Side-chain swaps in a minibinder against a bacterial HTH GntR-type domain-containing protein

Target sequence: MEITVDIESATPMFSQLVMQIKQAVQNGQIAPGDPLPSIRQLANDLEMNNKTVAKAYRLLERDSVIQAKGYRGTFIHPEALANCTVDLNAWVTKNLTETIATFRKAGVTDSEIRIAFADVLNQPVGG

Starting binder, 76 residues: PNIPTRQDVVEAVERAVERYGVPKTEDQILDQAQFLAVKLMFDANGIGDEFTPEEDQAFDDMRDLIAELLREYRDQ

Co-folded model of the target and the binder:
């Protein structure tokens, strides 16, 4: 799991951390039952305030994406994928809407968008 | 701001010890103290972008109290 924090972003650092951990679960980089670093270790590794990492972990625990087991550590929740991917359709729709609007503004026709979209979907992953 | 009382902290530590057991090392104590302090502050005040200076001091005081209480459980 690789985490990149942008200090210059308008998005608070704890929100960036939450989003990146959820994305790692969604894309399979980490799996249910996998351990996470302690709050202090992750804060040290990322050069972040301990309170910021603790806030992110608290949010993830509230959403049942992670499971705190006290002093024994923190782990990815057994139901994490379901709990962090509840609205994949809305996520896809939102991103496509924004992207398609950009294409339309540039003058791309709907027919051109449909053809390109189908071609992209037919491409092998990783290619 | 809603700052948890000393009794709220004592009860949260008792519940954590009942649920998870007593931490064994200083690092475990400090990590658990950090987590419980954040939980108490956010459950009382909601989640915002940053702590105010008053909330930041209350957090540090609670974290230190939690660590002291956990050390007492460990040393029993």
């Amino acid at each position: 799991m690789e985490i990149t924090v942008d200090i210059e972003s308008a998005t608070p650092m704890f929100s960036q951390l939450v989003m990146q951990i959820k994305q790692a679960v969604q894309n399979g980089q980490i799996a249910p039952g996998d351990p996470l670093p302690s709050i202090r270790q992750l804060a040290n590794d990322l050069e972040m305030n301990n309170k910021t990492v603790a806030k992110a972990y608290r949010l993830l625990e509230r959403d049942s994406v992670i499971q705190a087991k006290g002093y024994r550590g923190t782990f990815i929740h057994p139901e994490a994928l379901a709990n962090c991917t509840v609205d994949l359709n809305a996520w896809v729709t939102k991103n496509l809407t924004e992207t398609i609007a950009t294409f339309r503004k540039a003058g791309v026709t709907d027919s051109e968008i449909r053809i390109a979209f189908a071609d992209v979907l037919n491409q092998p992953v990783g290619g | 701001p809603n700052i948890p009382t000393r009794q709220d902290v004592v009860e949260a530590v008792e519940r954590a010890v009942e649920r998870y057991g007593v931490p064994k090392t200083e690092d475990q104590i400090l990590d658990q103290a950090q987590f419980l302090a954040v939980k108490l502050m956010f459950d009382a005040n909601g989640i915002g972008d940053e702590f105010t200076p008053e909330e930041d001091q209350a957090f540090d005081d609670m974290r230190d109290l939690i660590a002291e209480l956990l050390r007492e459980y460990r040393d029993q």

The site on this GntR-type protein is largely helical and rich in positive charge, from Arg40, Lys51, Lys55 and Arg58. The binder lays its second helix across it, with Asp31 beside target Ser38 and Arg40, and Phe35 among target Ile39, Tyr57, Arg58, Glu61 and Ala68. The binder's third helix meets target Lys51, while its first helix and the following loop reach target Lys69, Gly70 and Tyr71. All structures here are predictions, and every binding outcome is computed from them, not measured.

Each trial changes the current lead, the best design up to that point, and is compared with it.

Trial 1. The binder with K39S is a stronger predicted hit than the starting design. Lys39, on the binder's second helix, holds its positive charge close to target Arg58, whereas the small, neutral serine only grazes that residue. Relief of charge repulsion is the likely benefit, and the swap is carried forward.

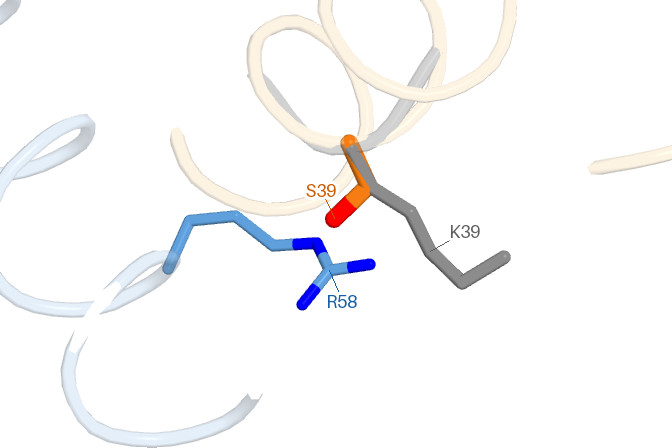
K39S beside target Arg58, with the old binder laid onto the new pose, the old side chain gray, the new one orange and the target blue. These views use one predicted model apiece and draw its polar contacts as dashes; the text follows the consensus of the predictions, so the two can differ.

Trial 2. Adding D43E to the binder should make binding about the same. Asp43, on the second helix, forms a salt bridge with target Arg58, while the longer glutamate finds no lasting partner. That bridge appears dispensable here. The current lead keeps Asp43.

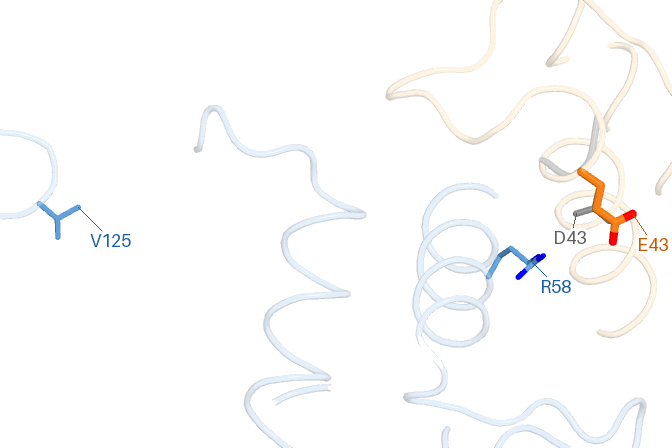
D43E with target Arg58 and Val125.

Trial 3. When you put V38L into the binder, predicted affinity falls. Val38, on the second helix, rests against target Ala54 and Lys55. Leucine meets Lys51 and Ala54 instead, and binder Phe35 loses contact with target Ile39 and Tyr57. The extra bulk seems to unsettle neighboring packing, so valine stays.

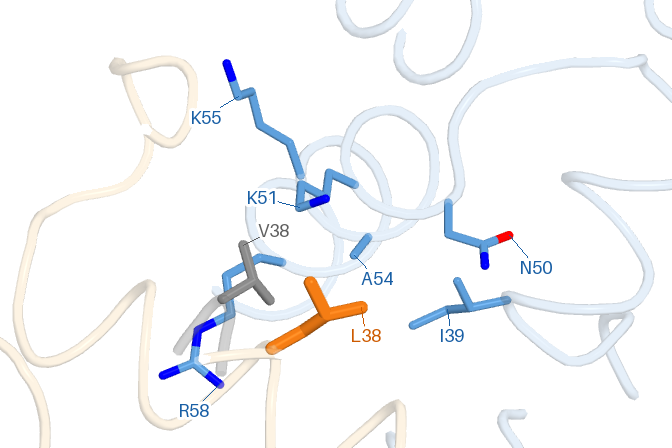
V38L among target Ile39, Asn50, Lys51, Ala54, Lys55 and Arg58.

Trial 4. The binder with G48I is a stronger predicted hit than the current lead. Either residue in this loop merely brushes target Phe14 and Lys55. Elsewhere, however, binder Val38, Ile47 and Asp49 gain contacts with target Arg58, Phe14 and Pro12, respectively. Replacing flexible glycine may settle the loop into a useful shape. Ile48 is kept.

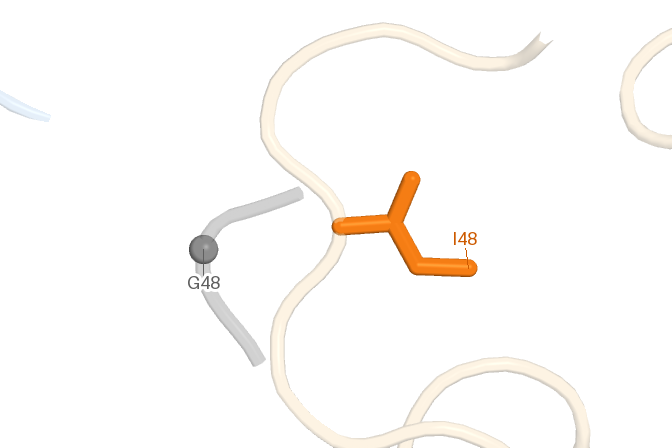
G48I, with the old binder laid onto the new pose and no target residue near enough to draw.

Trial 5. Adding V22M, D31V and I48D should make binding far weaker. In the current lead, loop residues Val22 and Ile48 hardly reach the target, but Asp31 hydrogen-bonds to the backbone of target Ile39 and lies against Arg40. The variant cannot be placed reliably on the target, and this trial alone cannot divide the blame. All three swaps are dropped.

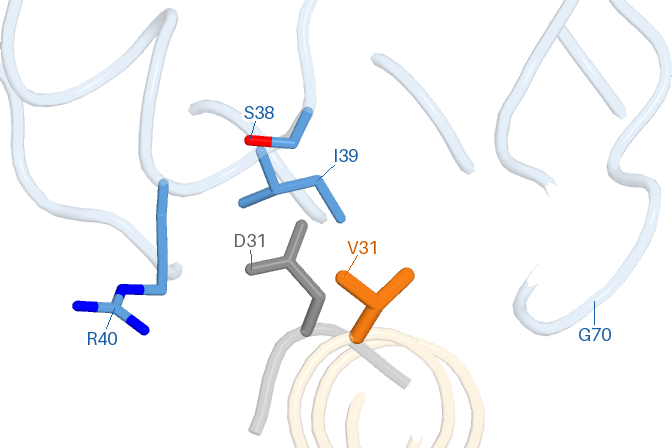
D31V with target Ser38, Ile39, Arg40 and Gly70.

Trial 6. When you put D31V alone into the binder, predicted affinity falls sharply. Again no dependable bound arrangement emerges, so this swap suffices for a loss like the previous one. Valine's side chain cannot accept a hydrogen bond from the target backbone, which suggests that Asp31 serves as a polar anchor. Aspartate stays.

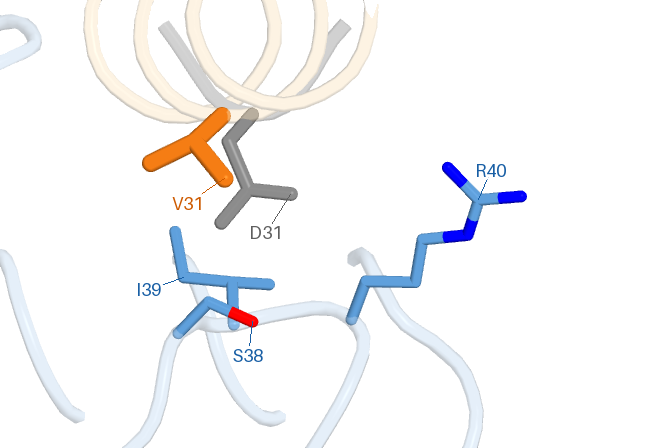
D31V beside target Ser38, Ile39 and Arg40.

Trial 7. The binder with Q28Y is a weaker predicted hit than the current lead. Both side chains reach from the second helix to target Tyr71. With tyrosine, though, binder Gln32 loses its hydrogen bond and packing with target Gly70, and binder Phe35 leaves target Ile39. Accommodating the ring may cost more than the contacts gained nearby repay. Gln28 remains.

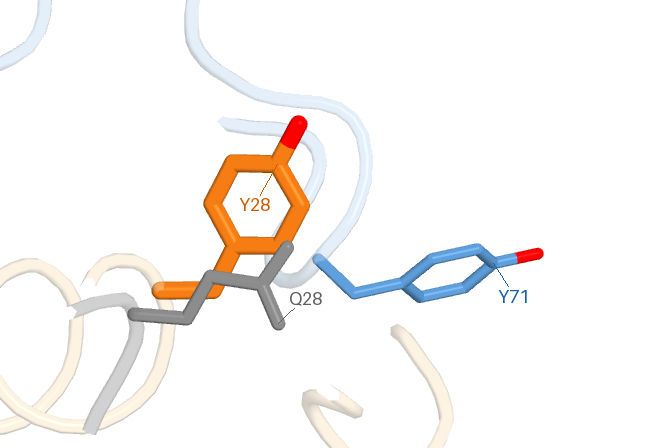
Q28Y next to target Tyr71.

Trial 8. Adding F35T should make binding far weaker. The phenyl ring lies among target Ile39, Tyr57, Arg58, Glu61 and Ala68, whereas threonine only skims Ile39. A short polar side chain probably leaves this pocket unfilled, and the swap is discarded.

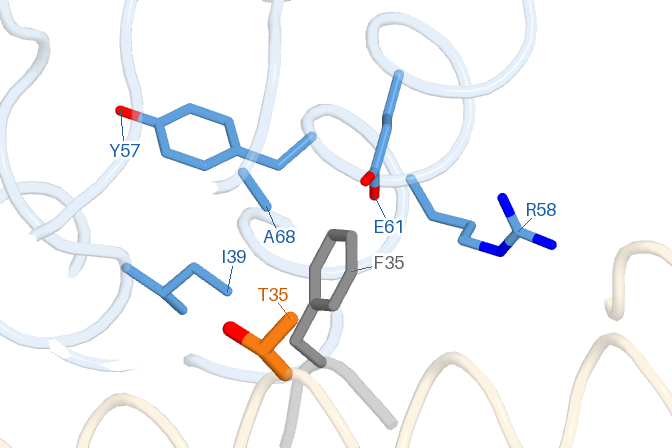
F35T among target Ile39, Tyr57, Arg58, Glu61 and Ala68.

Trial 9. When you put V22L, Q34K and D49L into the binder, predicted affinity falls. Binder Lys34 gains a hydrogen bond to target Asn50, loop residue 49 shifts from target Pro12 to Phe14, and Leu22 stays peripheral. Meanwhile binder Gln32 loses its hydrogen bond to target Gly70, and binder Phe42 leaves target Leu59. These losses may outweigh the gains, but no swap is isolated, and none is kept.

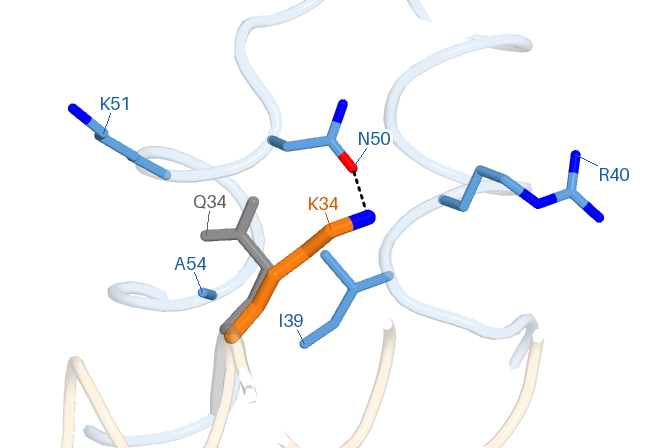
Q34K with target Ile39, Arg40, Asn50, Lys51 and Ala54.

Trial 10. The binder with I3F is a stronger predicted hit and becomes the current lead. Neither residue, in the loop at the binder's N-terminus, touches the target consistently. Contacts elsewhere are both gained and lost, and they do not explain the improvement.

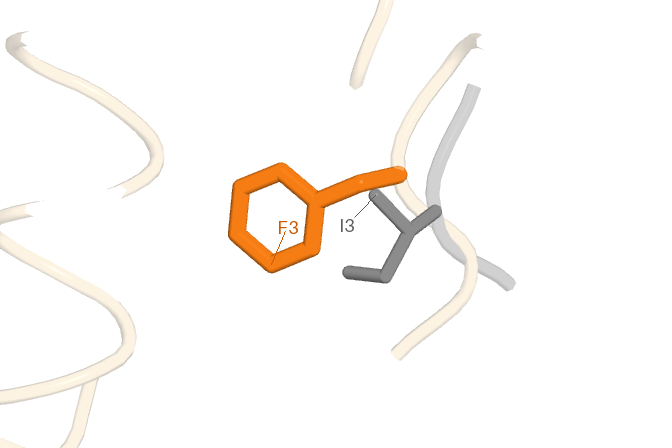
I3F, with no target residue near enough to draw.

Trial 11. Adding S39E should make binding far weaker. Glutamate lies against target Arg58, which serine only grazes, but it also brings its negative charge near target Glu61. With both charges nearby on the target, lysine and glutamate each seem to meet repulsion at this position. Neutral Ser39 stays.

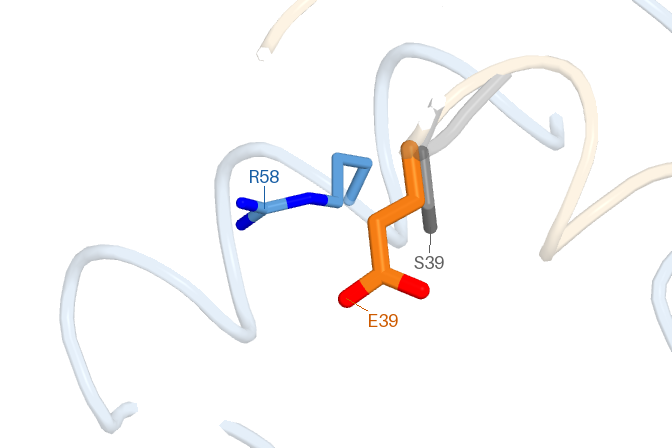
S39E beside target Arg58.

Trial 12. When you put D27E, F35Y and V38L into the binder, predicted affinity falls steeply. On the second helix, residue 27 loses its salt bridge with target Arg40, and residue 38 keeps only target Ala54. Binder Tyr35 hydrogen-bonds to target Glu61 but gives up Ile39, Tyr57 and Arg58. V38L is already unfavorable alone, and the shares of the other swaps are unknown. None is kept.

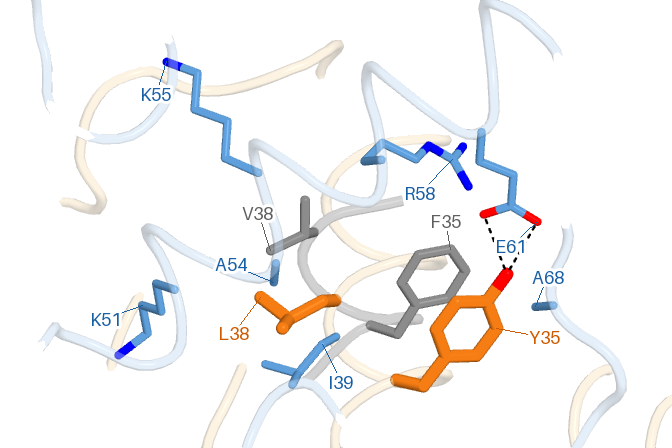
F35Y and V38L among target residues including Ile39, Ala54, Arg58, Glu61 and Ala68.

Trial 13. The binder with G21L is a weaker predicted hit than the current lead. Leucine improves this loop's contact with target Tyr71, but neighboring binder Tyr20 loses its backbone hydrogen bond to target Arg72. Glycine may permit a turn that leucine strains, and it is retained.

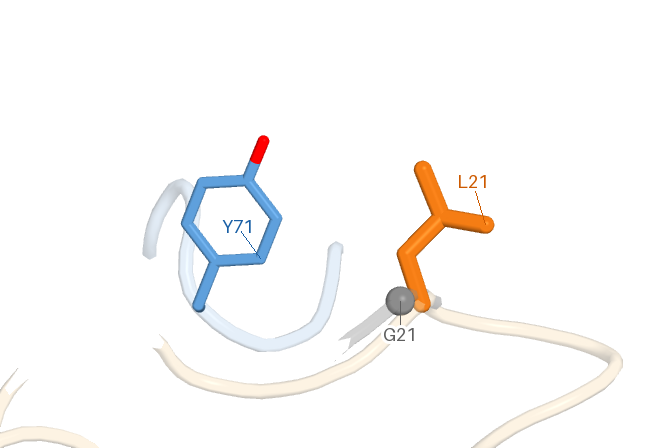
G21L next to target Tyr71.

Trial 14. Adding K24R should leave binding essentially unchanged. Binder Lys24, in the same loop, leans on target Tyr71, while arginine makes no persistent contact. That interaction apparently contributes little, and the current lead stands.

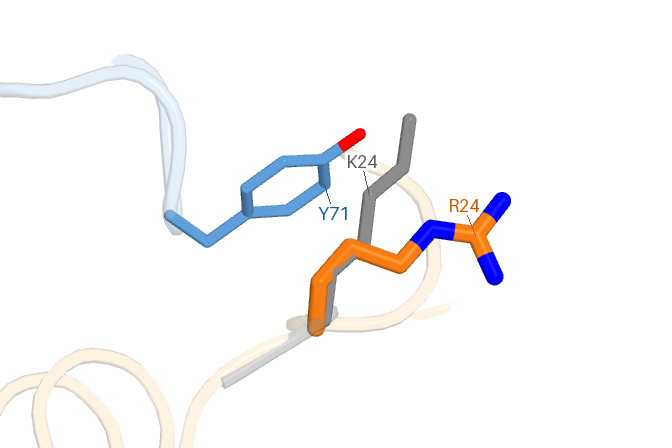
K24R with target Tyr71.

Trial 15. When you put D31L into the binder, predicted affinity falls sharply. In the current lead, Asp31 hydrogen-bonds to target Ser38 and the backbone of Ile39 and Arg40. Leucine has a similar branched shape without the oxygens and, like valine, yields no trustworthy model of the complex. Polar chemistry seems to be what matters, so Asp31 stays.

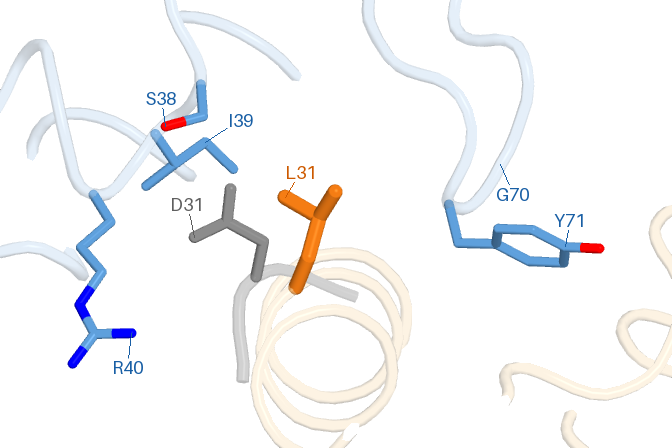
D31L with target Ser38, Ile39, Arg40, Gly70 and Tyr71.

Trial 16. The binder with Q34R, L40I and F59V is a stronger predicted hit than the current lead. Where Gln34 touches target Asn50 and Lys51, arginine spans Ile39, Arg40 and Asn50, despite sharing Arg40's charge. Binder residue 40 remains without steady contact, and Val59, on the third helix, preserves the packing against target Lys51. Arginine's reach may help, but credit belongs to the set, and all three swaps are carried forward.

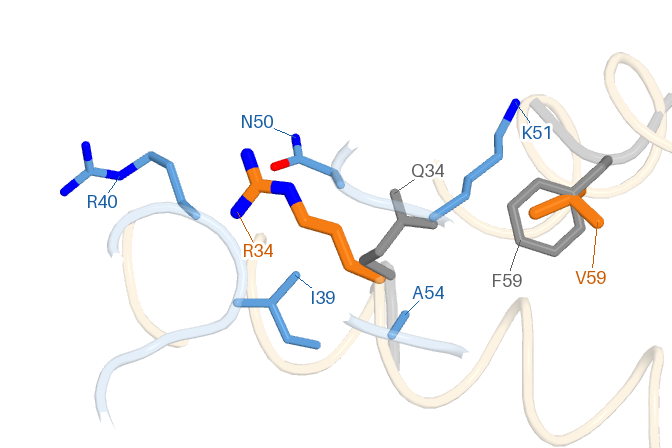
Q34R and F59V with target Ile39, Arg40, Asn50, Lys51 and Ala54.

Trial 17. Adding Y20G should make binding little different. Tyr20, on the binder's first helix, covers target Ala68, Lys69 and Gly70 and makes a backbone hydrogen bond to Arg72, while glycine only skims that stretch. The contacts do not explain why so much can go at so little cost. The current lead keeps Tyr20.

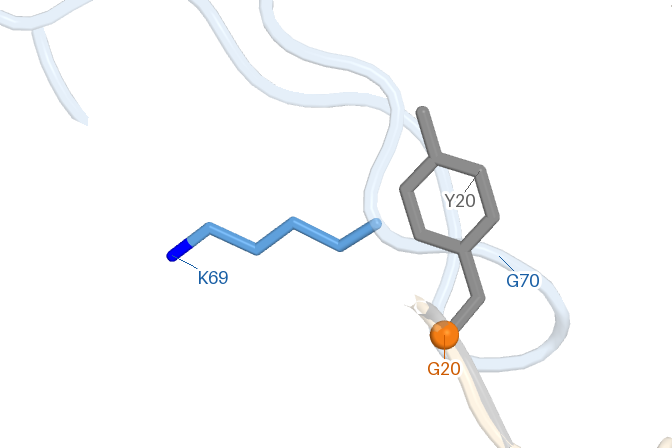
Y20G near target Lys69 and Gly70, with the old binder laid onto the new pose.

Trial 18. When you put V59S into the binder, predicted affinity falls. Serine scarcely reaches target Lys51, and binder Asp56 also stops packing against it. The lysine's hydrocarbon stem probably prefers a nonpolar neighbor, which valine and the earlier phenylalanine both supply. Val59 stays.

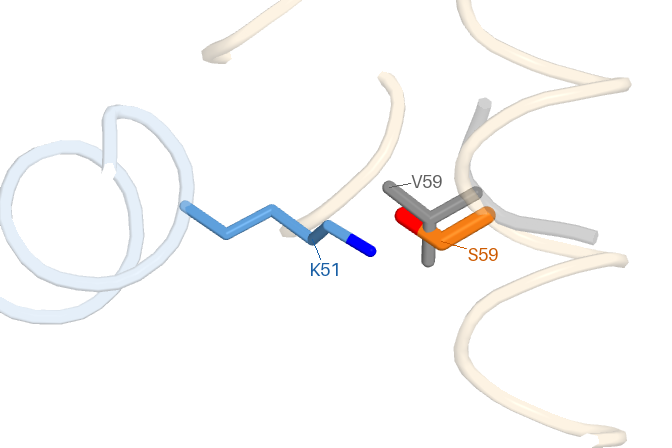
V59S beside target Lys51.

Trial 19. The binder with Y20D, V22Y and F35V is a far weaker predicted hit than the current lead. Binder Asp20 brings a like charge near target Glu61, Tyr22 makes only glancing contact, and Val35 retains just target Arg58 from the ring's pocket. Losing the ring is a plausible cause, given F35T, although these swaps are not separated. None is kept.

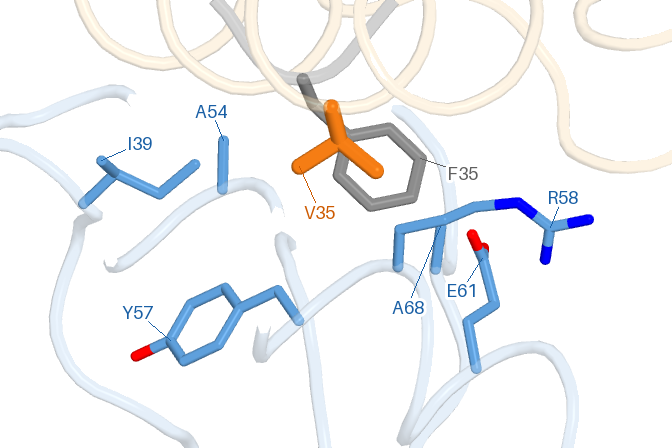
F35V among target Ile39, Ala54, Tyr57, Arg58, Glu61 and Ala68.

The best design overall is the one from trial 16. It carries I3F, Q34R, K39S, L40I, G48I and F59V, is predicted to bind far better than the start, and has a confidently modeled interface.

Final binder: PNFPTRQDVVEAVERAVERYGVPKTEDQILDQARFLAVSIMFDANGIIDEFTPEEDQAVDDMRDLIAELLREYRDQ

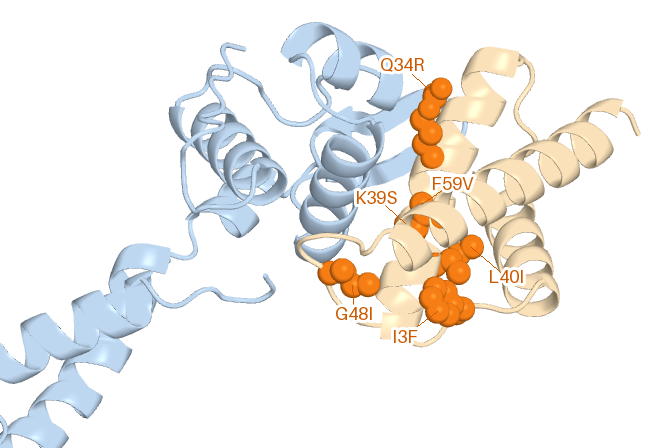
The whole final complex, with the target pale blue, the binder pale orange and the side chains that differ from the start as orange spheres.

The predictions favor a binder with two anchors on its second helix: an aspartate at position 31 to hydrogen-bond with the backbone of target Ile39 and Arg40, and a phenylalanine at 35 to fill the pocket between target Ile39, Tyr57, Arg58, Glu61 and Ala68. Around these, they favor glutamine at 28, compact valine at 38 and small, neutral serine at 39. Beyond that helix, they prefer a nonpolar residue at 59 against target Lys51, glycine at 21, isoleucine at 48 and, for unclear reasons, phenylalanine at 3. Binder Arg34 is supported only in company with Ile40 and Val59, while positions 20, 24 and 43 each tolerate the single swap tried.

The same predictions argue against hydrophobic residues at binder position 31, small ones at 35, added bulk at 21, 28 or 38, serine at 59, and either charge at 39. Although the site is rich in positive charge, the computed preference is for side chains matched to their immediate neighbors, and an added acid can be costly where target Glu61 is within reach.